An arginine on a helix, next to a threonine-rich loop, is the most distinctive residue of this site on the target, a DUF4325 domain-containing protein from Rhodobacterales. Nothing here is assayed: all structures and effects on binding come from computation.

Target: MLTIDLSKLTRHKVTMLTGHPRGLEARTMYALDAIDGADETAVIVAPVELDTITPSFVQGFLAASLRHLGEENLRRKYDVSHLPSFLQEDFETGLQRLLLHLRAKNKVVH

Starting minibinder, 74 residues: MNLENLSIEELKQFLAAFVDKLPDLRDEATYKKINEASSAMREVFKARGSSEKDKEEFRELSKFFVREIEAKGQ

The two are predicted to dock like this:
């Protein structure tokens, strides 16, 4: 089990994680491509100063993991259950945005 | 400034105007401005207290801010 500690991003000052490019940078910093390919899970923990994670950040952070693992395996791989409920909601909102994006690309409604 | 005396609706109006004036959201300086606004709102609500109502209002304001930022990035 690996730990993804978001305090490496916030550094006691950042209260909002936002922006797709910033999500991509975070993905690289934590080596999520390697984690996606490993047999281990990762727990996400957050510092007290983090109030918000935006859907754009989640997209940059997890879109490649969603494409590689699919929804079920992504949810098992990245454990958000130890986050405060408001950050769990933020991750869920971002993931739902990614899933809607995937459904629109597949055109299942048409 | 006197943000600490504003209602949640007035804070939403302030943040909407702030977002409208933001430059390109891909610019690093824009992220710093967003974080400064986020931190200012956190300080406003920190001064009001830690009741469940205060926490709910801060979260409501934060969700509103996110929606404004994300809409501008479209």
């Amino acid at each position: 089990m690996l730990t993804i500690d978001l305090s490496k991003l916030t550094r006691h000052k950042v209260t909002m994680l936002t922006g797709h490019p910033r999500g991509l940078e975070a993905r690289t910093m934590y080596a999520l491509d390697a984690i996606d390919g490993a047999d281990e899970t990762a727990v996400i923990v957050a510092p007290v100063e983090l109030d918000t994670i935006t859907p754009s950040f989640v997209q940059g952070f997890l879109a490649a993991s969603l494409r590689h693992l699919g929804e079920e395996n992504l949810r098992r791989k990245y454990d958000v259950s130890h986050l405060p409920s408001f950050l769990q909601e933020d991750f869920e909102t971002g993931l739902q945005r990614l899933l809607l994006h995937l459904r629109a690309k597949n055109k299942v409604v048409h | 400034m006197n943000l600490e005396n504003l209602s949640i609706e007035e804070l939403k109006q302030f943040l909407a105007a702030f977002v409208d004036k933001l430059p390109d959201l891909r610019d690093e300086a824009t992220y710093k401005k967003i974080n400064e606004a986020s931190s200012a709102m956190r300080e406003v609500f920190k001064a009001r207290g830690s009741s469940e109502k205060d926490k709910e209002e801060f979260r409501e304001l934060s969700k509103f801010f996110v929606r404004e930022i994300e809409a501008k990035g479209q």

Substitutions are always in the binder. Each design is built on and compared with the parent sequence, the best so far.

## Design 1

Q: What do N35E, S38H and R59L do to predicted binding?

A: Nothing notable, so the parent stays. On binder helix 2, E35 trades hydrogen bonds to target K13 and T15 for a salt bridge with target R22, and H38 adds packing against target T15, D51 and T52. On helix 3, L59 loses the arginine's contacts with target F86, E89 and D90. Gains and losses may cancel.

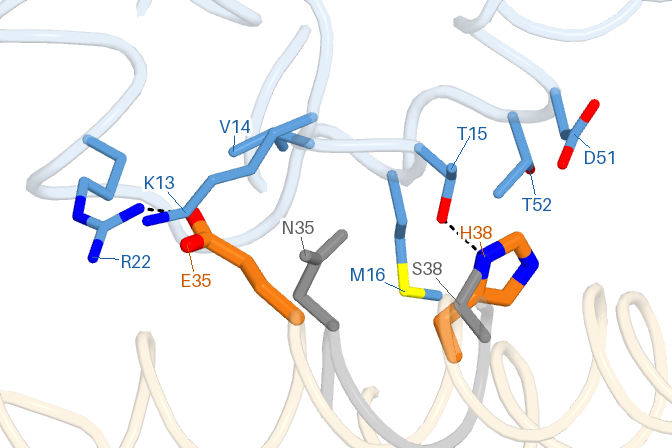
N35E and S38H near target T15 and R22, with old side chains gray, new ones orange and target residues blue. Dashes in these pictures mark polar contacts in a single prediction; the text follows the consensus of the predictions, so the two can differ.

## Design 2

Q: Classify the modelled effect of E28M, S38Y and R59Q on affinity: enhancing, neutral or detrimental?

A: Detrimental. M28 touches target R22 but cannot keep the salt bridge, and Q59 has no stable contact. Y38 reaches target T52, but both it and binder N35 lose their hydrogen bonds to target T15. Weaker polar anchoring is a plausible cause.

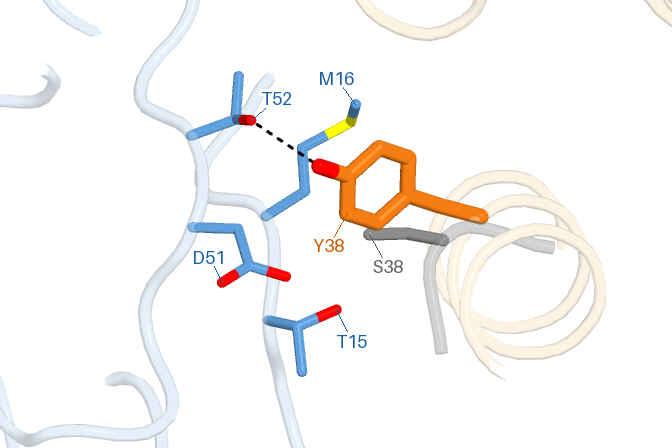
S38Y beside target T15, M16, D51 and T52.

## Design 3

Q: Is the E28D, S39Q, R59H design worth pursuing for binding?

A: No, it is predicted to bind worse. D28 keeps the salt bridge to target R22, and Q39 gains a hydrogen bond to the target K13 backbone. H59 still rests on target F86 but loses the bridges to E89 and D90, which may contribute.

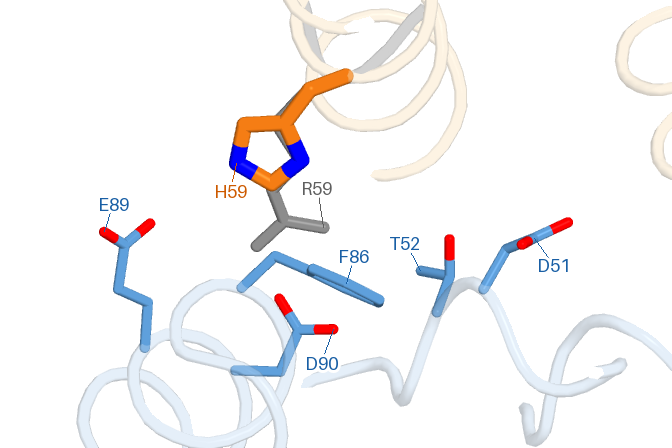
R59H with target F86, E89 and D90.

## Design 4

Q: How do S38N, R42N and F58M affect computed binding?

A: They weaken it. Binder R42 pairs with target D51 and reaches the backbone of V48 and E49; the short, neutral N42 keeps only a hydrogen bond to D51. M58 loses the ring's packing on that aspartate, and a new bond to it from N38 apparently cannot compensate.

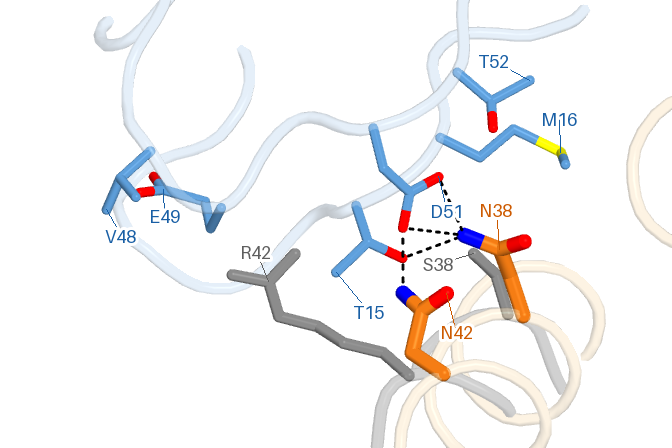
R42N and S38N near target T15, E49 and D51.

## Design 5

Q: Are I34H, N35L and F65I predicted to be enhancing, neutral or detrimental?

A: Strongly detrimental, with no reliable bound structure, so any explanation rests on the parent's contacts. Leucine cannot reproduce the hydrogen bonds from N35 to target K13 and T15. The other substitutions disturb nonpolar packing, of I34 on target T18 and F65 on target M16.

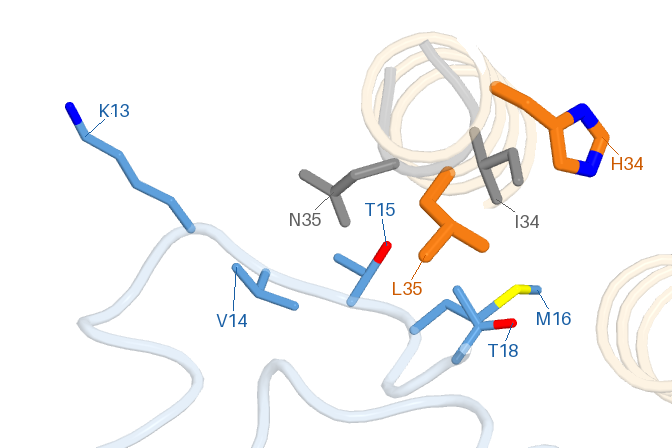
N35L and I34H laid onto the parent's pose near target K13, T15 and T18.

## Design 6

Q: Does a design with Y31F, F58Y and E70N merit pursuing?

A: No, predicted binding is far worse and its placement uncertain. In the parent, E70 hydrogen-bonds to target S56 and pairs with R97, a salt bridge asparagine cannot make. Y31F removes a hydroxyl beside target T18, G19 and R22, while F58Y adds one beside target D51.

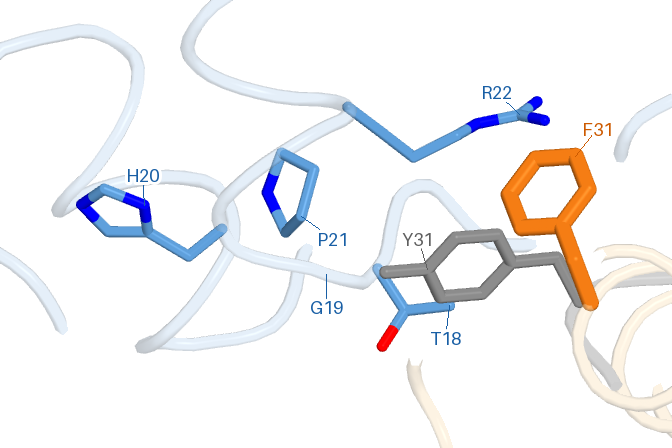
Y31F laid onto the parent's pose beside target T18, G19 and R22.

## Design 7

Q: What do E28D, N35E and S38H do to modelled binding?

A: They strengthen it greatly, and this becomes the parent sequence. D28 and E35 both form salt bridges with target R22, and D28 adds a backbone hydrogen bond to it. H38 keeps the serine's hydrogen bond to target T15 while packing on T15 and M16. Binder S39 now bonds to target K13 and T15, although binder R59 loses its salt bridges.

Each substitution has already appeared without an overall gain, so the combination seems to matter, perhaps by gripping the target's arginine and loop together.

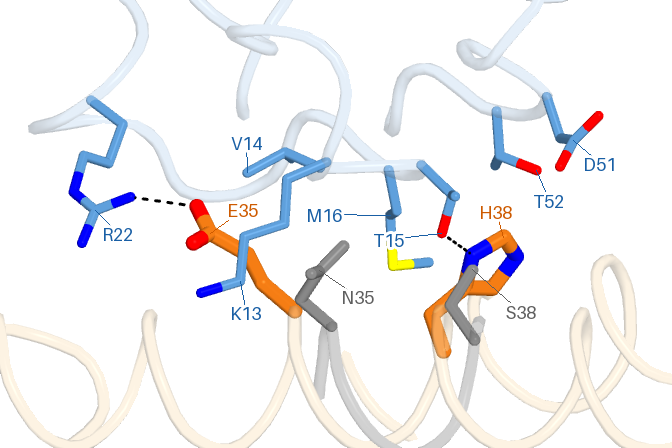
N35E and S38H with target V14, T15, M16 and R22.

## Design 8

Q: Classify the predicted effect of E35I, R59K and E70W on affinity.

A: Severely detrimental, and no dependable complex emerges. I35 removes an acid facing target R22, and W70 puts a bulky ring where an acid meets target S56 and R97. These lost charges seem likelier causes than the conservative K59, at a position touching target F86.

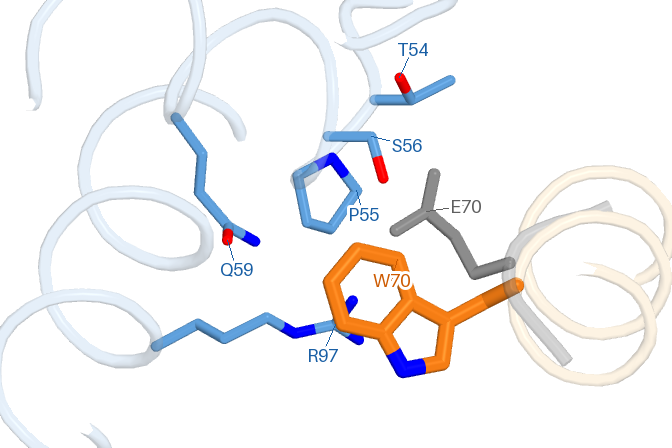
E70W laid onto the parent's pose near target P55, S56 and R97.

## Design 9

Q: Is the K32E, E35L, V66I design worth pursuing?

A: No, it is expected to bind much worse, with no settled pose. Binder K32 only grazes target R22, and an acid there evidently does not rescue a design lacking the E35 salt bridge. I66 also adds bulk where valine meets target T54.

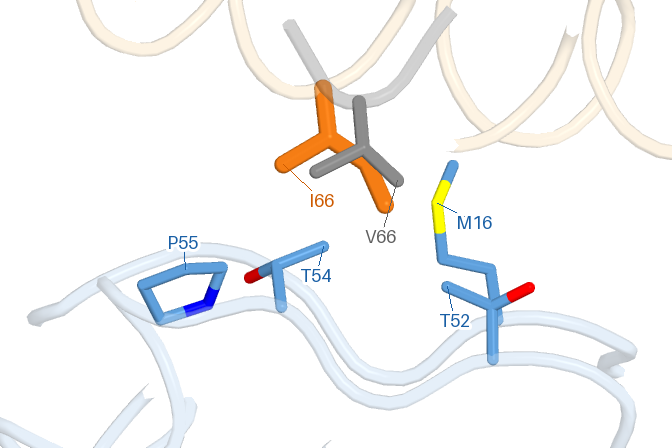
V66I near target M16, T54 and P55.

## Design 10

Q: What happens to predicted binding with R42E, F58Y and V66I?

A: It falls sharply, and the binder is not placed reliably. R42E reverses the charge facing target E49 and D51, probably turning attraction into repulsion. The changes to F58, against target D51, and V66, against target T54, may add to the cost.

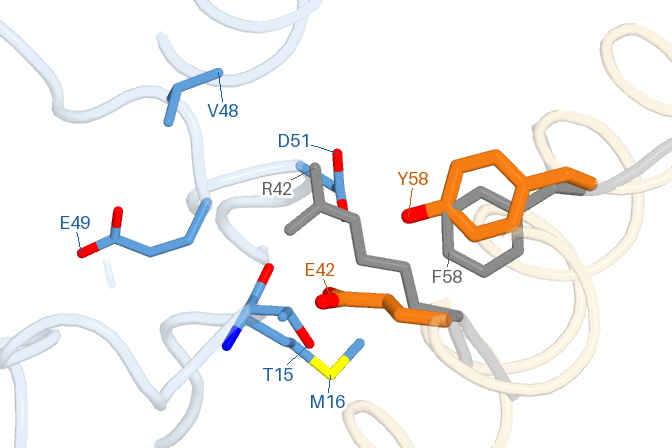
R42E and F58Y laid onto the parent's pose near target E49 and D51.

## Design 11

Q: Enhancing, neutral or detrimental: how are Y31F, R59M and V66M modelled?

A: Highly detrimental, without a trustworthy pose. The parent's Y31 lies across target T18, G19, P21 and R22, while R59 touches target F86 and V66 target T54. The replacements could all pack in principle, so the contacts do not explain so large a loss.

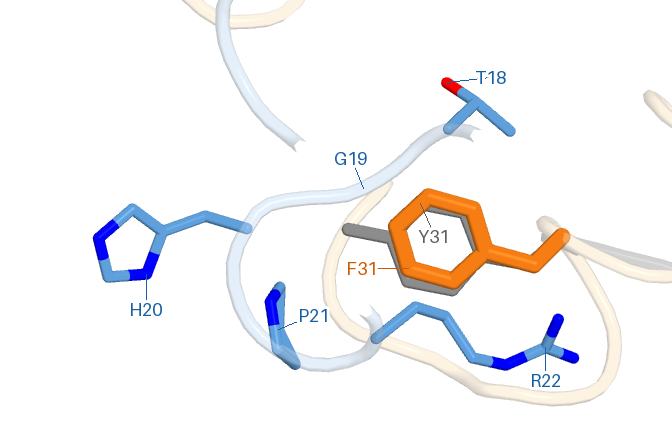
Y31F laid onto the parent's pose along target T18 to R22.

## Design 12

Q: Should E35R, H38M and Q74M be pursued for binding?

A: No, computed binding is far weaker and the docking unresolved. R35 would bring positive charge toward target R22, and M38 cannot replace histidine's hydrogen bond to target T15. The terminal Q74 only brushes the target, making it a less likely cause.

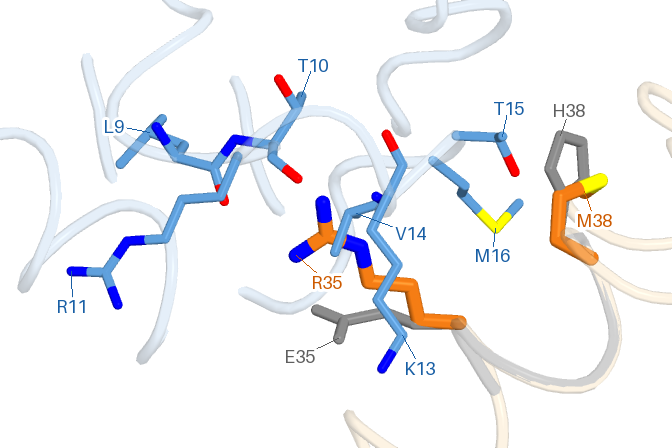
H38M and E35R laid onto the parent's pose near target V14, T15 and M16.

## Design 13

Q: What do D28Y, H38T and R42T do to predicted binding?

A: They weaken it greatly, leaving no credible complex. Y28 and T42 lack the charges that pair with target R22 and D51, and T38 offers less surface to target T15 and M16. Any of these losses could matter.

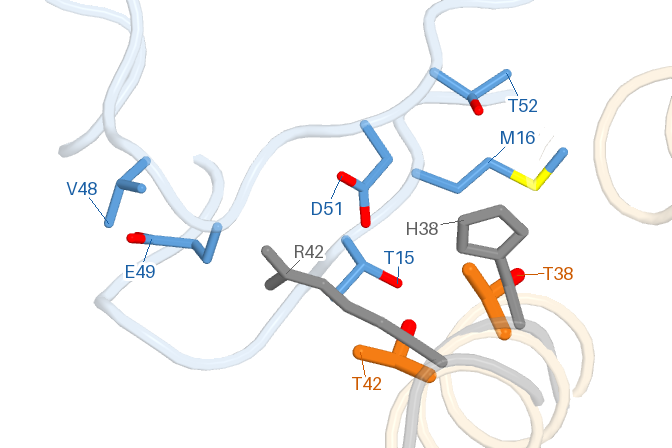
R42T and H38T laid onto the parent's pose near target T15, M16 and D51.

## Design 14

Q: Classify the computed effect of E35D, R59V and Q74E on affinity.

A: Strongly detrimental, with the pose in doubt. D35 keeps the charge but may be too short to reach target R22. V59 shortens the side chain touching target F86, and E74 adds charge near target S56 and R97, so length at position 35 is only one candidate.

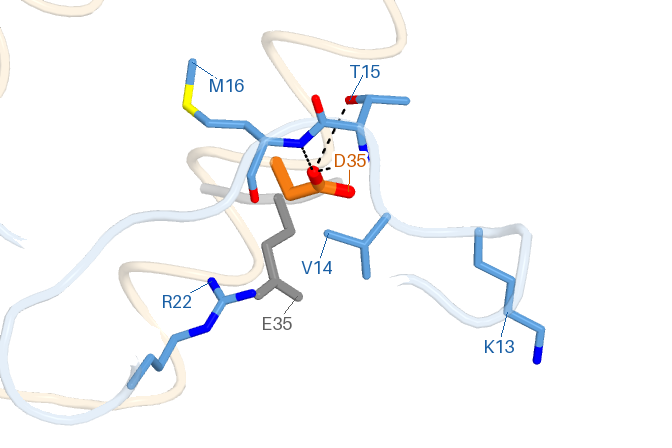
E35D near target V14, T15 and R22.

## Design 15

Q: Is the Y31M, R42K, S62L design worth taking further?

A: No, it is predicted to bind far worse. M31 touches only target R22, giving up the ring's coverage of T18, G19 and P21. K42 keeps the bridge to target D51 but loses T15 and the V48 backbone. L62 gains packing on target D51, yet binder I34, E35 and S39 lose contacts along the target loop, suggesting a looser fit.

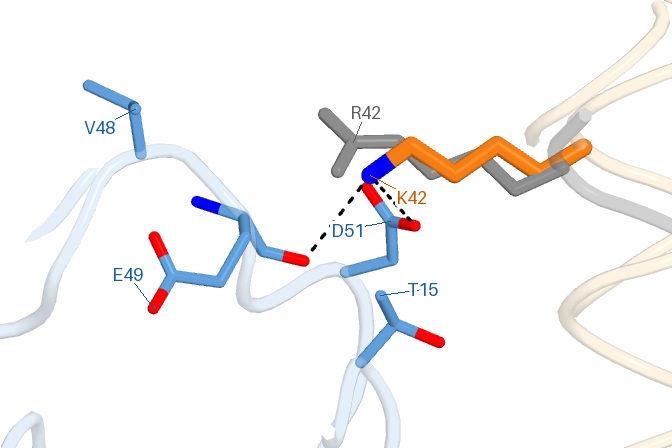
R42K with target T15, V48, E49 and D51.

## Design 16

Q: How do R42F, R59N and V66I change expected binding?

A: They reduce it steeply, and no convincing pose remains. Phenylalanine can supply neither the salt bridge to target D51 nor arginine's hydrogen bonds to the target backbone. N59 and I66 also alter side chains facing target F86 and T54, so the cause is not isolated.

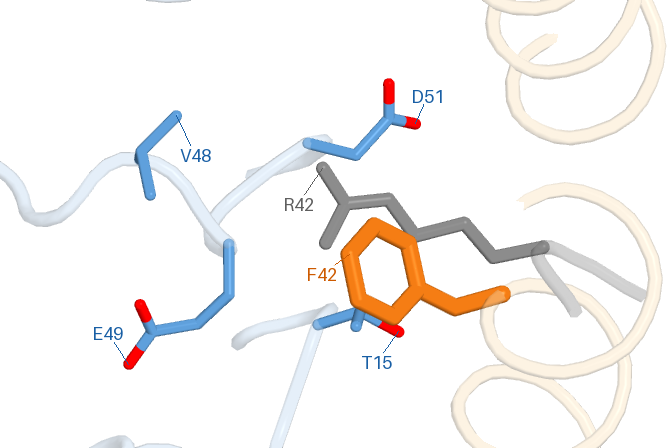
R42F near target V48, E49 and D51.

## Design 17

Q: Are A29E, A37L and Q74L enhancing, neutral or detrimental in the prediction?

A: Enhancing, and this becomes the parent sequence. Positions 29 and 37 make no stable target contact before or after, and L74 merely skims target G19, H20 and S56. Elsewhere, binder R26 gains packing on target P21, R59 regains bonds to target F86 and D90, and I34 leaves target T18. The benefit may be indirect, through the binder's own helices.

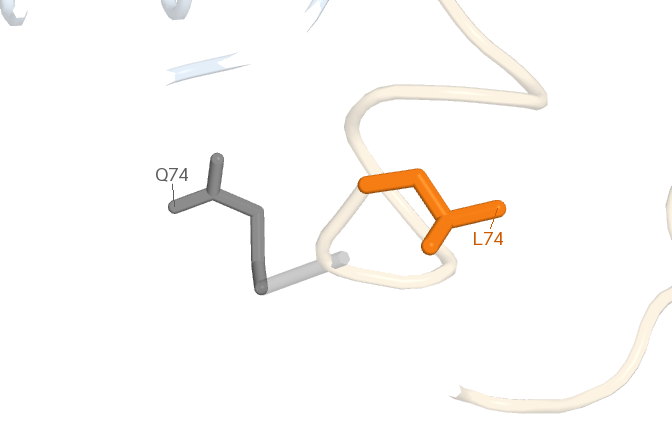
Q74L with the old binder laid onto the new pose and no target residue close enough to draw.

## Design 18

Q: Is the M1P, E4D, R59A design worth pursuing?

A: Not for binding, which is predicted to be about unchanged, so the parent stays. Positions 1 and 4 lie off the interface. A59 gives up salt bridges to target E89 and D90 and hydrogen bonds to the D51 and F86 backbone, while binder H38 gains packing on target D51. R59 thus appears dispensable here despite its contacts.

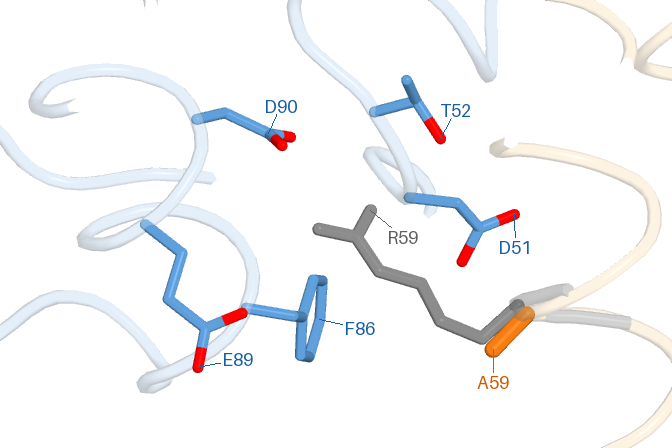
R59A near target D51, F86, E89 and D90.

## What the target wants

Design 17 is the best overall, carrying E28D, A29E, N35E, A37L, S38H and Q74L. It has a confidently modelled interface and far better predicted binding than the start.

Final sequence: MNLENLSIEELKQFLAAFVDKLPDLRDDETYKKIEELHSAMREVFKARGSSEKDKEEFRELSKFFVREIEAKGL

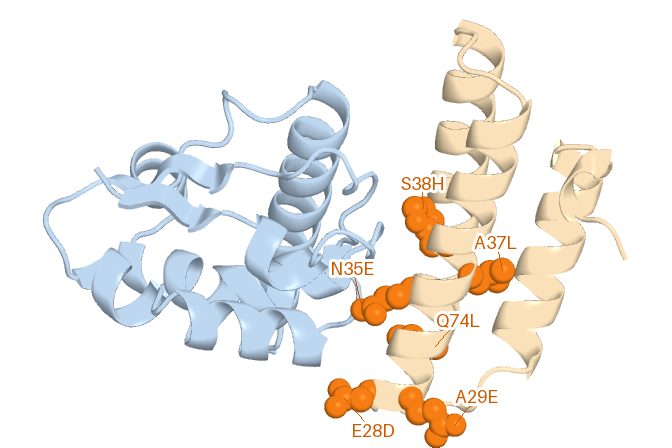
The final complex, with the target pale blue, the binder pale orange and side chains that differ from the start as orange spheres.

Since substitutions come in groups, preferences at single positions are inferences. The predictions favor acids at binder positions 28 and 35, specifically aspartate and glutamate, around target R22, with Y31 lying across target T18 to R22. They favor H38 and S39 as hydrogen-bonding partners for the target loop at T15, and a long, positive R42 against target D51. On binder helix 3, they favor keeping F58, F65 and V66 packed against target D51, M16 and T54, and E70 bonded to target S56 and R97. Position 59 seems more tolerant.

The changes to avoid, judging by these predictions, are hydrophobic, positive or shorter replacements for E35, larger side chains at position 66, and giving up Y31, R42 or E70.